Nanobody mutations against a RelE/ParE family toxin

How can a nanobody cover exposed hydrocarbon on a surface that is also crowded with charges? That was the problem posed by this type II toxin-antitoxin system RelE/ParE family toxin from Chloroflexota. The site combined an N-terminal strand with helices in which leucine and isoleucine lay among lysine, arginine and aspartate. All structures and binding changes here came from a computational model judging predicted interfaces, and none was measured.

Target sequence: MYELRFLDAALDDLKRLDKGVARRVISRLDWLSVNFELLTPESLTGVLSDFYKFRVGDYRVIYQTLPEERIIIVHAIGHRRDIYRNG

Starting nanobody: EVQLVESGGGLVQPGGSLRLSCAASGVVYFFIYTGWFRQAPGKGREFVATHNEIDDGTRTNYADSVKGRFTISRDNAGNSVYLQMNSLRAEDTAVYYCLFALSSSSLRTEEYRYWGQGTQVTVSS

The two are predicted to dock like this:
């Protein structure tokens, strides 16, 4: 399985979410980390092509991986309408 | 600066009951994994019980030595975890520690995994 890591900005994003939403996002990210090797991650396009997105209802998680270290690094978490405006 | 504070320990006679509480502060996000561990004098820290929220489900697990006697529970907000200990025995004497961890990987690493300072449970006549 992969290790989950969060940039400080992503931890701040988590703090801004409603607790129910944060619970679901973290639960789904835990699932992602455990199952990552079985999945084809969804890449972003353009200048962000080195990043992946993970969908959790109306929310999106933007992340990168370090495959040799087996680490998922979460960069941002937000509502689908807002996530690209901030970053 | 997550801080965990255990309470509810003490001295109790064999067959008695205690309820341990652990409250998390300093954090506004959700921890998937919570649990209780214990350490008797001269021994390593051992697993007692876990309460885990995975994929919108809940799983509880208990060490064989406490099954049927101990019950772990968690409040709706997920910031507090409890251990109801019934039918206490002398071998339950230990310092009890609560654990909060953000994710499955946090259980294996020190990142986003937090321990309380411990509360003493002593079972003696």

Numbering runs sequentially along each chain, with no antibody scheme. Every mutation was in the nanobody, and each candidate was built on and compared with the baseline, the best design up to that point.

1. S104T altered a CDR3 serine that lay against target Met1 and hydrogen-bonded to target Asp30 through both backbone and side chain. Think of it as a neutral mutation for predicted binding; the baseline stayed. Threonine kept the Asp30 bonds, presumably because it also has a hydroxyl, but lost touch with Met1.

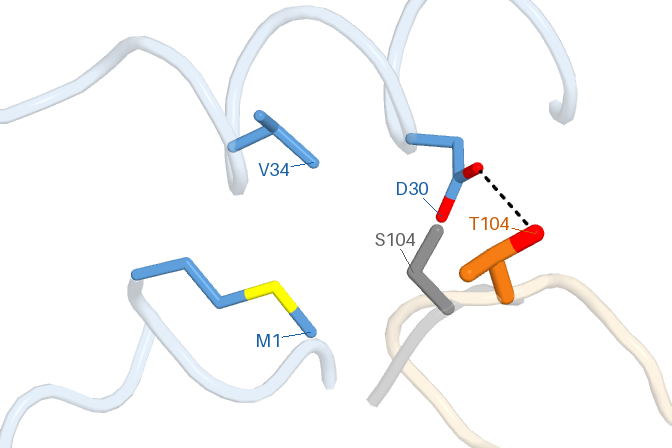
S104T near target Met1, Asp30 and Val34, with the old side chain gray, the new one orange and target residues blue. In every panel, a dashed line is a polar contact in that particular model; some don't hold up in repeat predictions, and the text doesn't count them.

2. Y29F and L102W came together. In CDR1, Tyr29 had grazed target Leu14 and Lys15, while Leu102 in CDR3 rested on target Phe6 and Ile26. Per the run, the pair appeared to compromise predicted binding and was dropped. No reliable pose emerged. Tryptophan may have been too bulky, but the effect of removing the tyrosine hydroxyl could not be separated out.

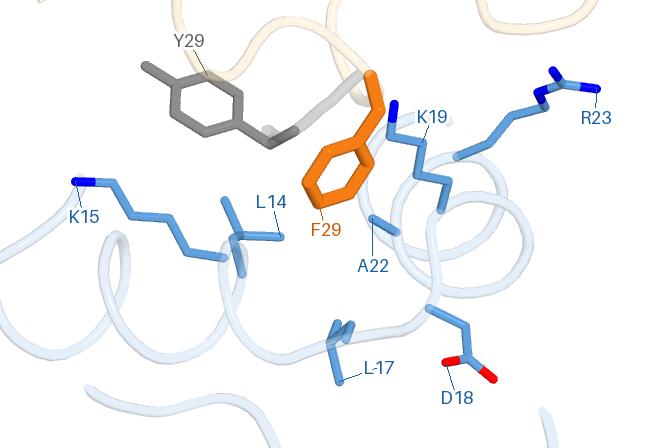
Y29F, overlaid on the baseline pose, near target Leu14, Lys15 and Lys19.

3. L107P replaced a CDR3 leucine with no consistent target contact. The modelled interaction between the target and this variant was essentially unaffected, so Leu107 stayed. Proline reached target Glu3 and Arg5, but the nanobody's Tyr33 lost its hydrogen bond to target Asp30. Gains and losses may have cancelled.

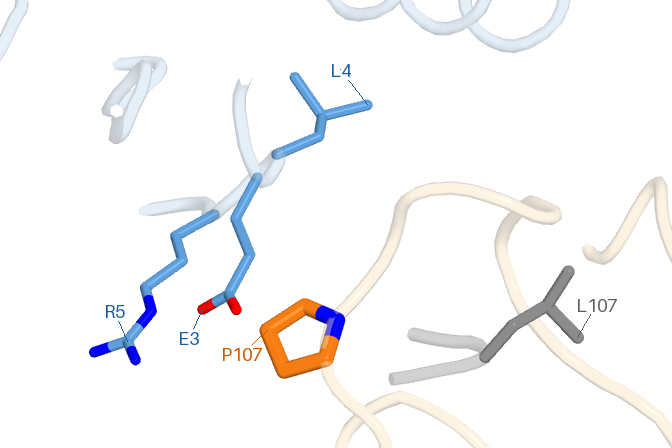
L107P beside target Glu3, Leu4 and Arg5, with the old binder overlaid on the new pose.

4. E111P changed a CDR3 glutamate that leaned on target Arg5. Think of this one as a predicted upgrade to binding, and it became the baseline. Proline touched the same arginine, so the contacts did not explain the gain. Its ring restricts the backbone and may have steadied the loop.

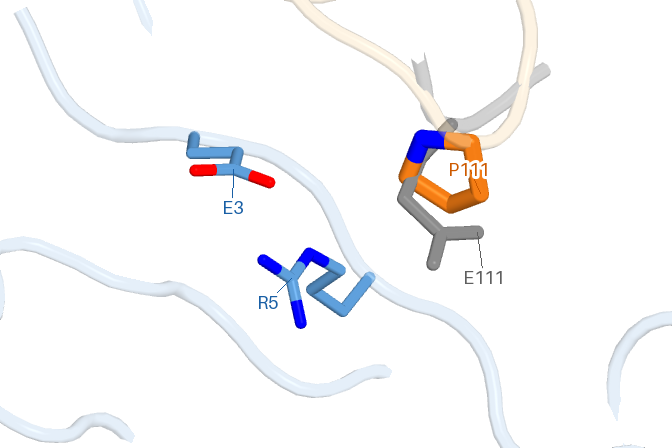
E111P next to target Glu3 and Arg5.

5. I32W was paired with S104H. The CDR1 isoleucine had covered target Ile26, Ser27 and Asp30, and the serine still met target Met1 and Asp30. Computed binding appeared severely compromised, and neither mutation was kept. The complex could not be placed with confidence. Adding rings on both sides of Asp30 could have crowded the helix, though either might have been responsible.

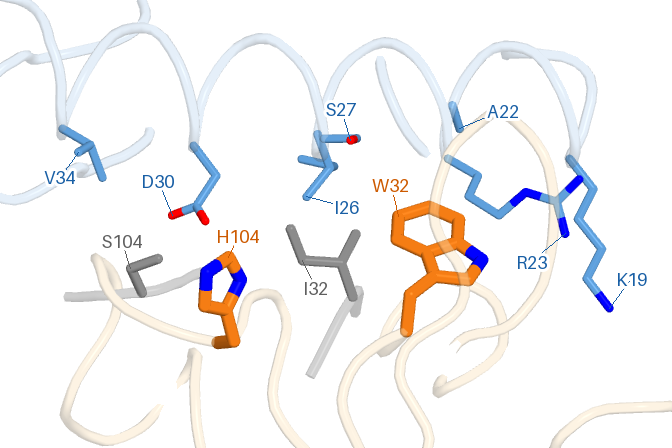
I32W and S104H around target Ile26, Ser27 and Asp30.

6. F30K swapped out a CDR1 phenylalanine seated on target Leu14, Ala22 and Ile26. The predicted interaction suffered badly, so Phe30 remained. There was no trustworthy pose to inspect, but lysine would bring a charge to a nonpolar patch already bordered by positive residues.

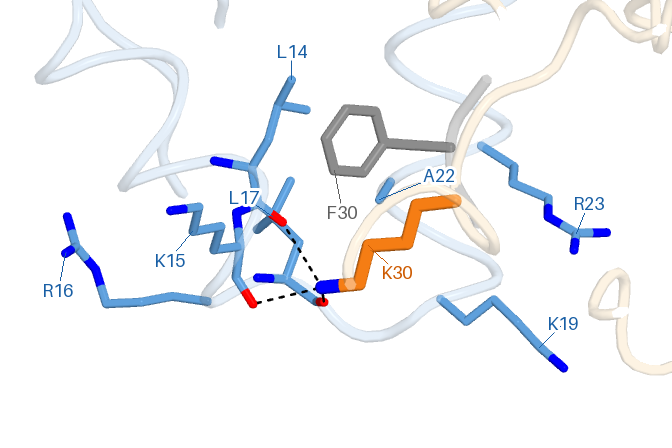
F30K among target Leu14, Lys15, Ala22 and Arg23.

7. S104Y returned to the serine beside target Met1 and Asp30. Think of it as another neutral mutation in the model, leaving the baseline unchanged. Tyrosine kept the backbone bond to Asp30 and lay across target Met1 and Val34. That extra coverage perhaps offset the missing side-chain hydrogen bond.

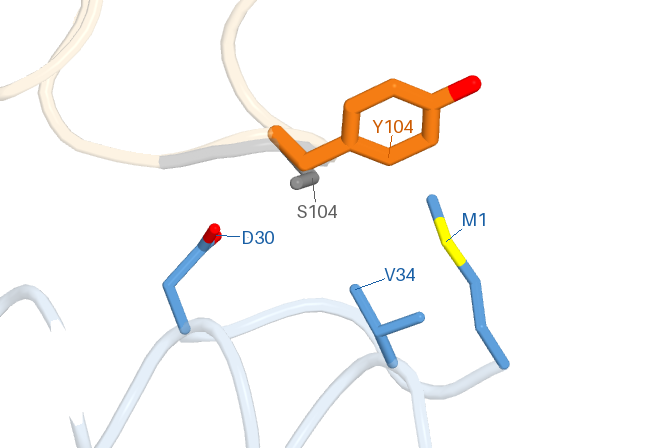
S104Y with target Met1, Asp30 and Val34.

8. I32L moved the branch point of the side chain covering target Ile26, Ser27 and Asp30. Per the run, it appeared neutral for predicted binding and was not adopted. Leucine touched the same residues, as seemed reasonable for an isomer of similar hydrophobicity.

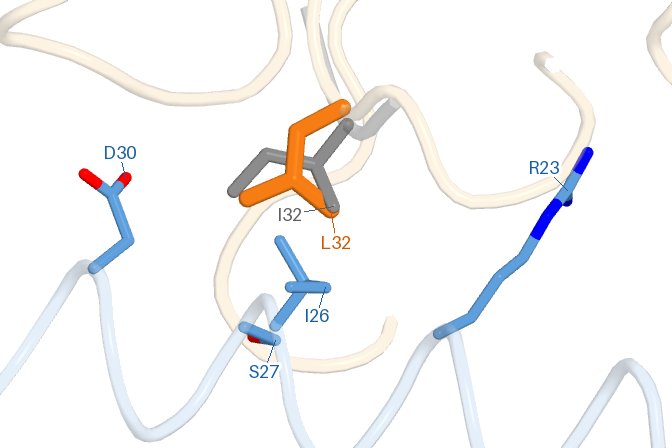
I32L facing target Arg23, Ile26, Ser27 and Asp30.

9. L102I and S103G changed adjacent CDR3 residues. Leu102 had sat on target Phe6 and Ile26, and Ser103 only brushed target Leu4 and Asp30. The modelled interaction benefited, and both mutations joined Pro111 in the baseline. Isoleucine kept leucine's partners, while glycine hardly touched Asp30. Nearby, the nanobody's Ser105 gained a backbone-to-backbone hydrogen bond with Leu4 and a backbone bond to Asp30. Glycine may have let the loop settle closer, but neither mutation was tested alone.

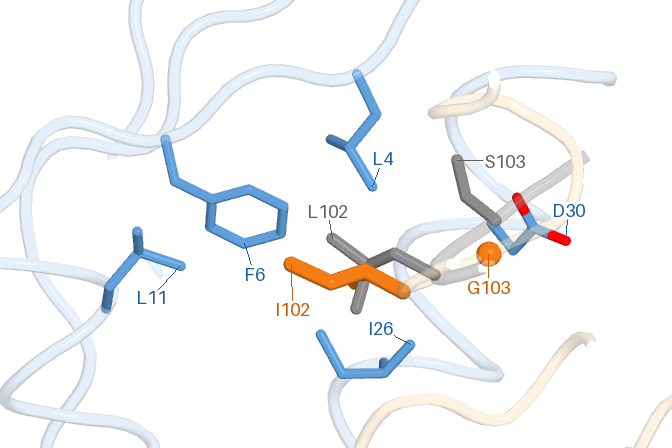
L102I and S103G near target Leu4, Phe6, Ile26 and Asp30.

10. I32L was tried on this new baseline, where isoleucine contacted target Arg23, Ile26 and Ser27. This time, think of it as an upgrade to predicted binding; it was carried forward. Leucine had the same partners, and the nanobody's Phe30 regained a contact with Ile26 lost in the previous step. The contrast with candidate 8 suggested that leucine's value depended on the neighboring CDR3 changes.

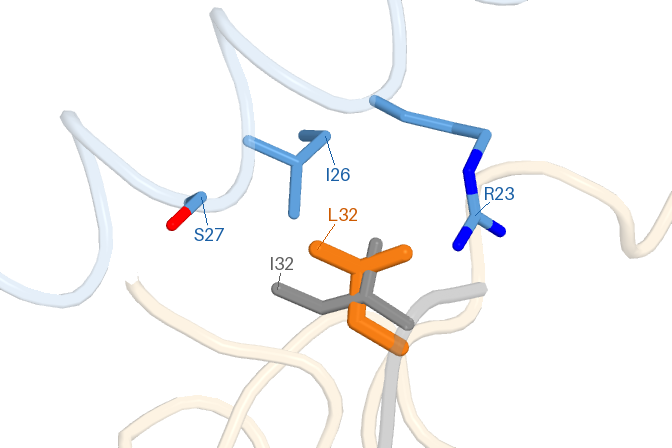
I32L against target Arg23, Ile26 and Ser27.

11. N52Y and G103T replaced a CDR2 asparagine with no persistent target contact and the glycine skimming target Asp30. The pair appeared to compromise computed binding heavily and was discarded. Both new side chains hydrogen-bonded to Asp30, but the nanobody's Ser104 and Ser105 lost their backbone bonds to it, and Ser106 lost its bond to target Leu4. One or both substitutions probably displaced the loop.

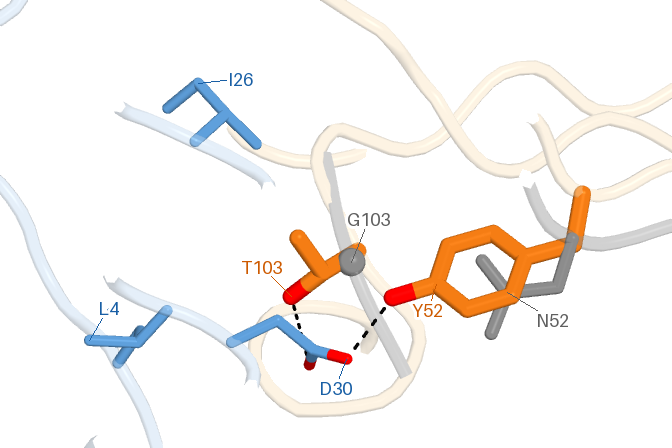
G103T and N52Y around target Leu4, Ile26 and Asp30.

12. Y29D changed a tyrosine that now lay along target Lys19 and hydrogen-bonded through its backbone to target Arg23. The predicted interaction suffered, and Tyr29 stayed. Aspartate formed a salt bridge with Lys19, but the Arg23 bond disappeared. An exposed ion pair competes with water and may have been poor compensation for that bond and the ring.

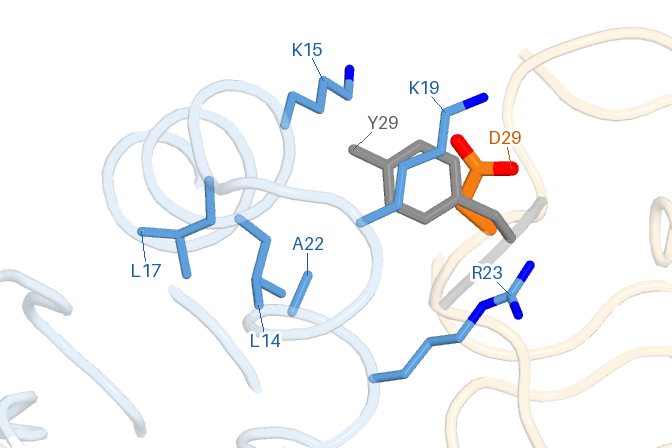
Y29D near target Lys15, Lys19 and Arg23.

13. D55S altered a CDR2 aspartate whose backbone hydrogen-bonded to target Ser27. Think of it as neutral for modelled binding, so the baseline held. Serine preserved that bond and added one from its side chain. The extra bond apparently counted for little, and the negative charge seemed dispensable.

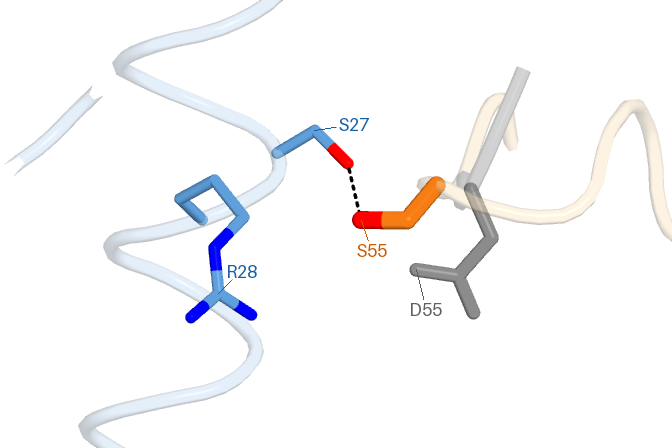
D55S beside target Ser27 and Arg28.

14. S104R replaced the serine whose backbone and hydroxyl both bonded to target Asp30. Per the run, the mutation appeared neutral for predicted binding and was not retained. Arginine formed a salt bridge with Asp30, while the hydrogen bonds to it from nanobody positions 104 and 105 vanished. This looked like an even exchange.

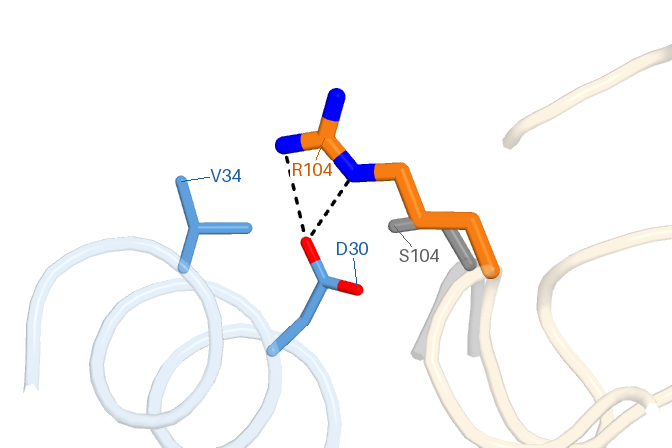
S104R near target Asp30 and Val34.

15. Y29D was combined with D55N, changing the tyrosine at target Lys19 and Arg23 and the aspartate at target Ser27. The computed interaction suffered greatly, and the baseline stood. Asp29 again gained the Lys19 salt bridge and lost the Arg23 bond, while Asn55 kept the backbone bond to Ser27. The drop exceeded that of Y29D alone, suggesting an added cost from asparagine in this combination, though its contacts did not show why.

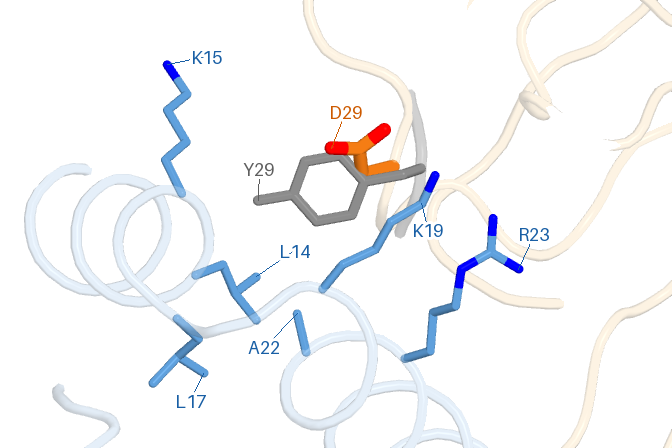
Y29D from the double mutant, near target Lys15, Lys19 and Arg23.

16. F30K was repeated, with the phenylalanine now nestled among target Leu14, Lys15, Ala22 and Ile26. Think of it as a major downgrade to predicted binding, again set aside. The pose was once more uncertain. Evidently the intervening mutations had not made this patch hospitable to lysine.

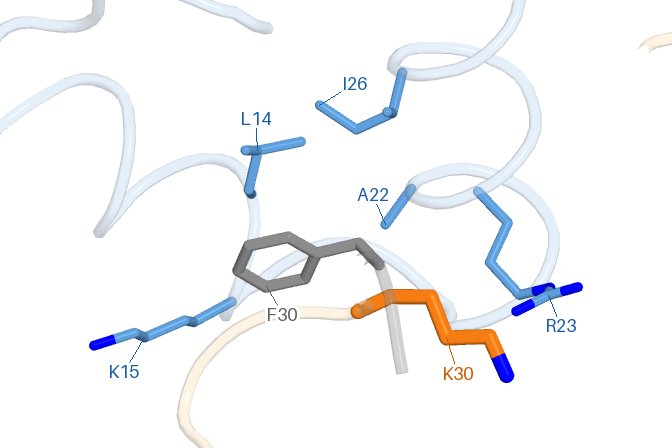
F30K, overlaid on the baseline pose, among target Leu14, Lys15, Ala22 and Ile26.

17. F30T put a small, uncharged residue in place of the same ring on target Leu14, Lys15, Ala22 and Ile26. It appeared to weaken modelled binding sharply, so phenylalanine stayed. Threonine made only glancing contacts, and the nanobody's Tyr29 shifted away from target Lys19 and Arg23. Together with the lysine results, this implied a need for a large hydrophobic side chain, beyond simply avoiding charge.

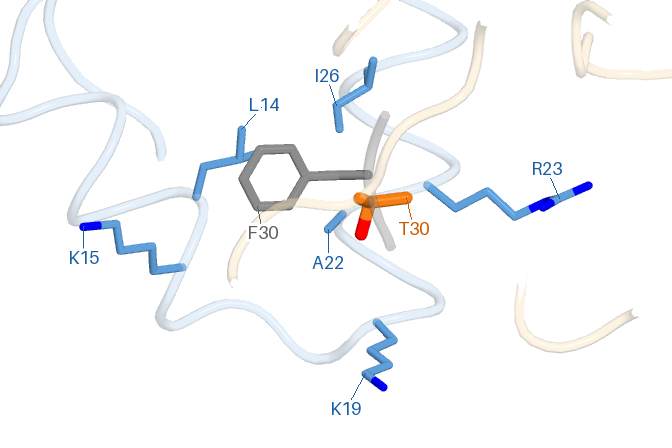
F30T near target Lys19, Ala22, Arg23 and Ile26.

18. G103I and P111N replaced the glycine grazing target Asp30 and the proline, which by now rested on target Leu11. The predicted interaction suffered severely, and both were rejected. Isoleucine pressed against target Leu4 and Asp30, the nanobody's Ser105 lost its hydrogen bonds to both, and Asn111 found no stable partner. Crowding at 103 and loss of the proline were both plausible causes.

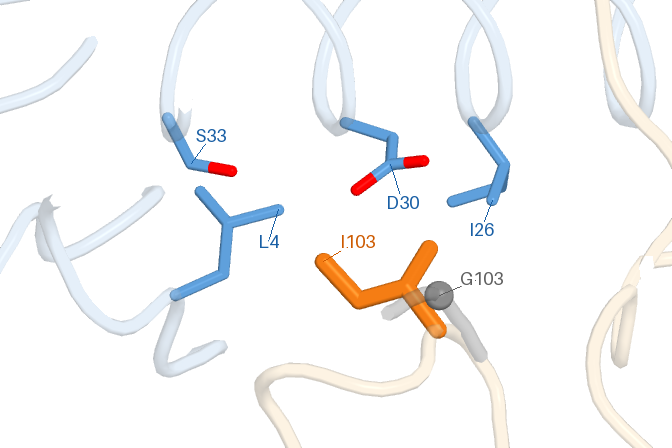
G103I beside target Leu4, Ile26, Asp30 and Ser33.

The best design overall was candidate 10, carrying I32L, L102I, S103G and E111P. It had a confidently modelled interface and far better predicted binding than the starting nanobody.

Final sequence: EVQLVESGGGLVQPGGSLRLSCAASGVVYFFLYTGWFRQAPGKGREFVATHNEIDDGTRTNYADSVKGRFTISRDNAGNSVYLQMNSLRAEDTAVYYCLFAIGSSSLRTEPYRYWGQGTQVTVSS

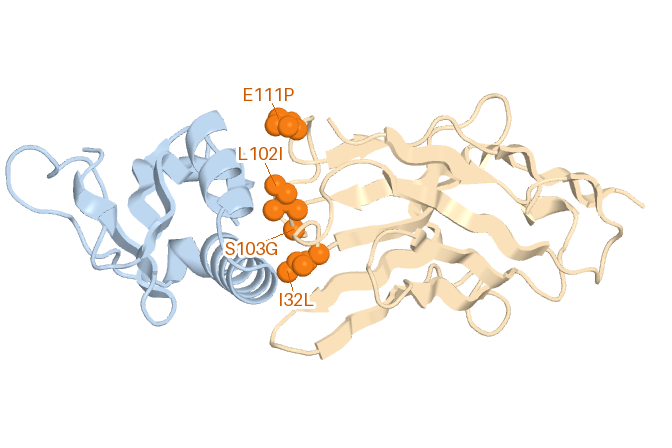
The final complex, with the target pale blue, the nanobody pale orange and the mutated side chains as orange spheres.

For this target, the predictions favored hydrophobic coverage centered on its Ile26. The nanobody's Phe30 was the clearest requirement, spanning target Leu14, Lys15, Ala22 and Ile26. Medium aliphatic side chains completed the cover, with Leu32 along the helix and Ile102 reaching target Phe6. Beside them, tyrosine was preferred to aspartate at nanobody position 29, and Glu53 formed a salt bridge with target Arg23, although that pairing went untested.

The predictions also favored a CDR3 that could hydrogen-bond closely to the target. Its Ser104 and Ser105 engaged target Asp30, while Ser105, Ser106 and Tyr112 bonded to the strand backbone at target Leu4 and Phe6. Glycine at 103 and proline at 111 accompanied that arrangement. Position 104 tolerated threonine, tyrosine and arginine, and position 55 tolerated serine.

The predictions argued against a charged or small polar residue at nanobody position 30. Tryptophan at 32 or 102 and branched residues at 103 also warranted caution, though they appeared only in double mutants. New salt bridges and hydrogen bonds brought no predicted advantage when they came at the expense of the loops' existing backbone bonds.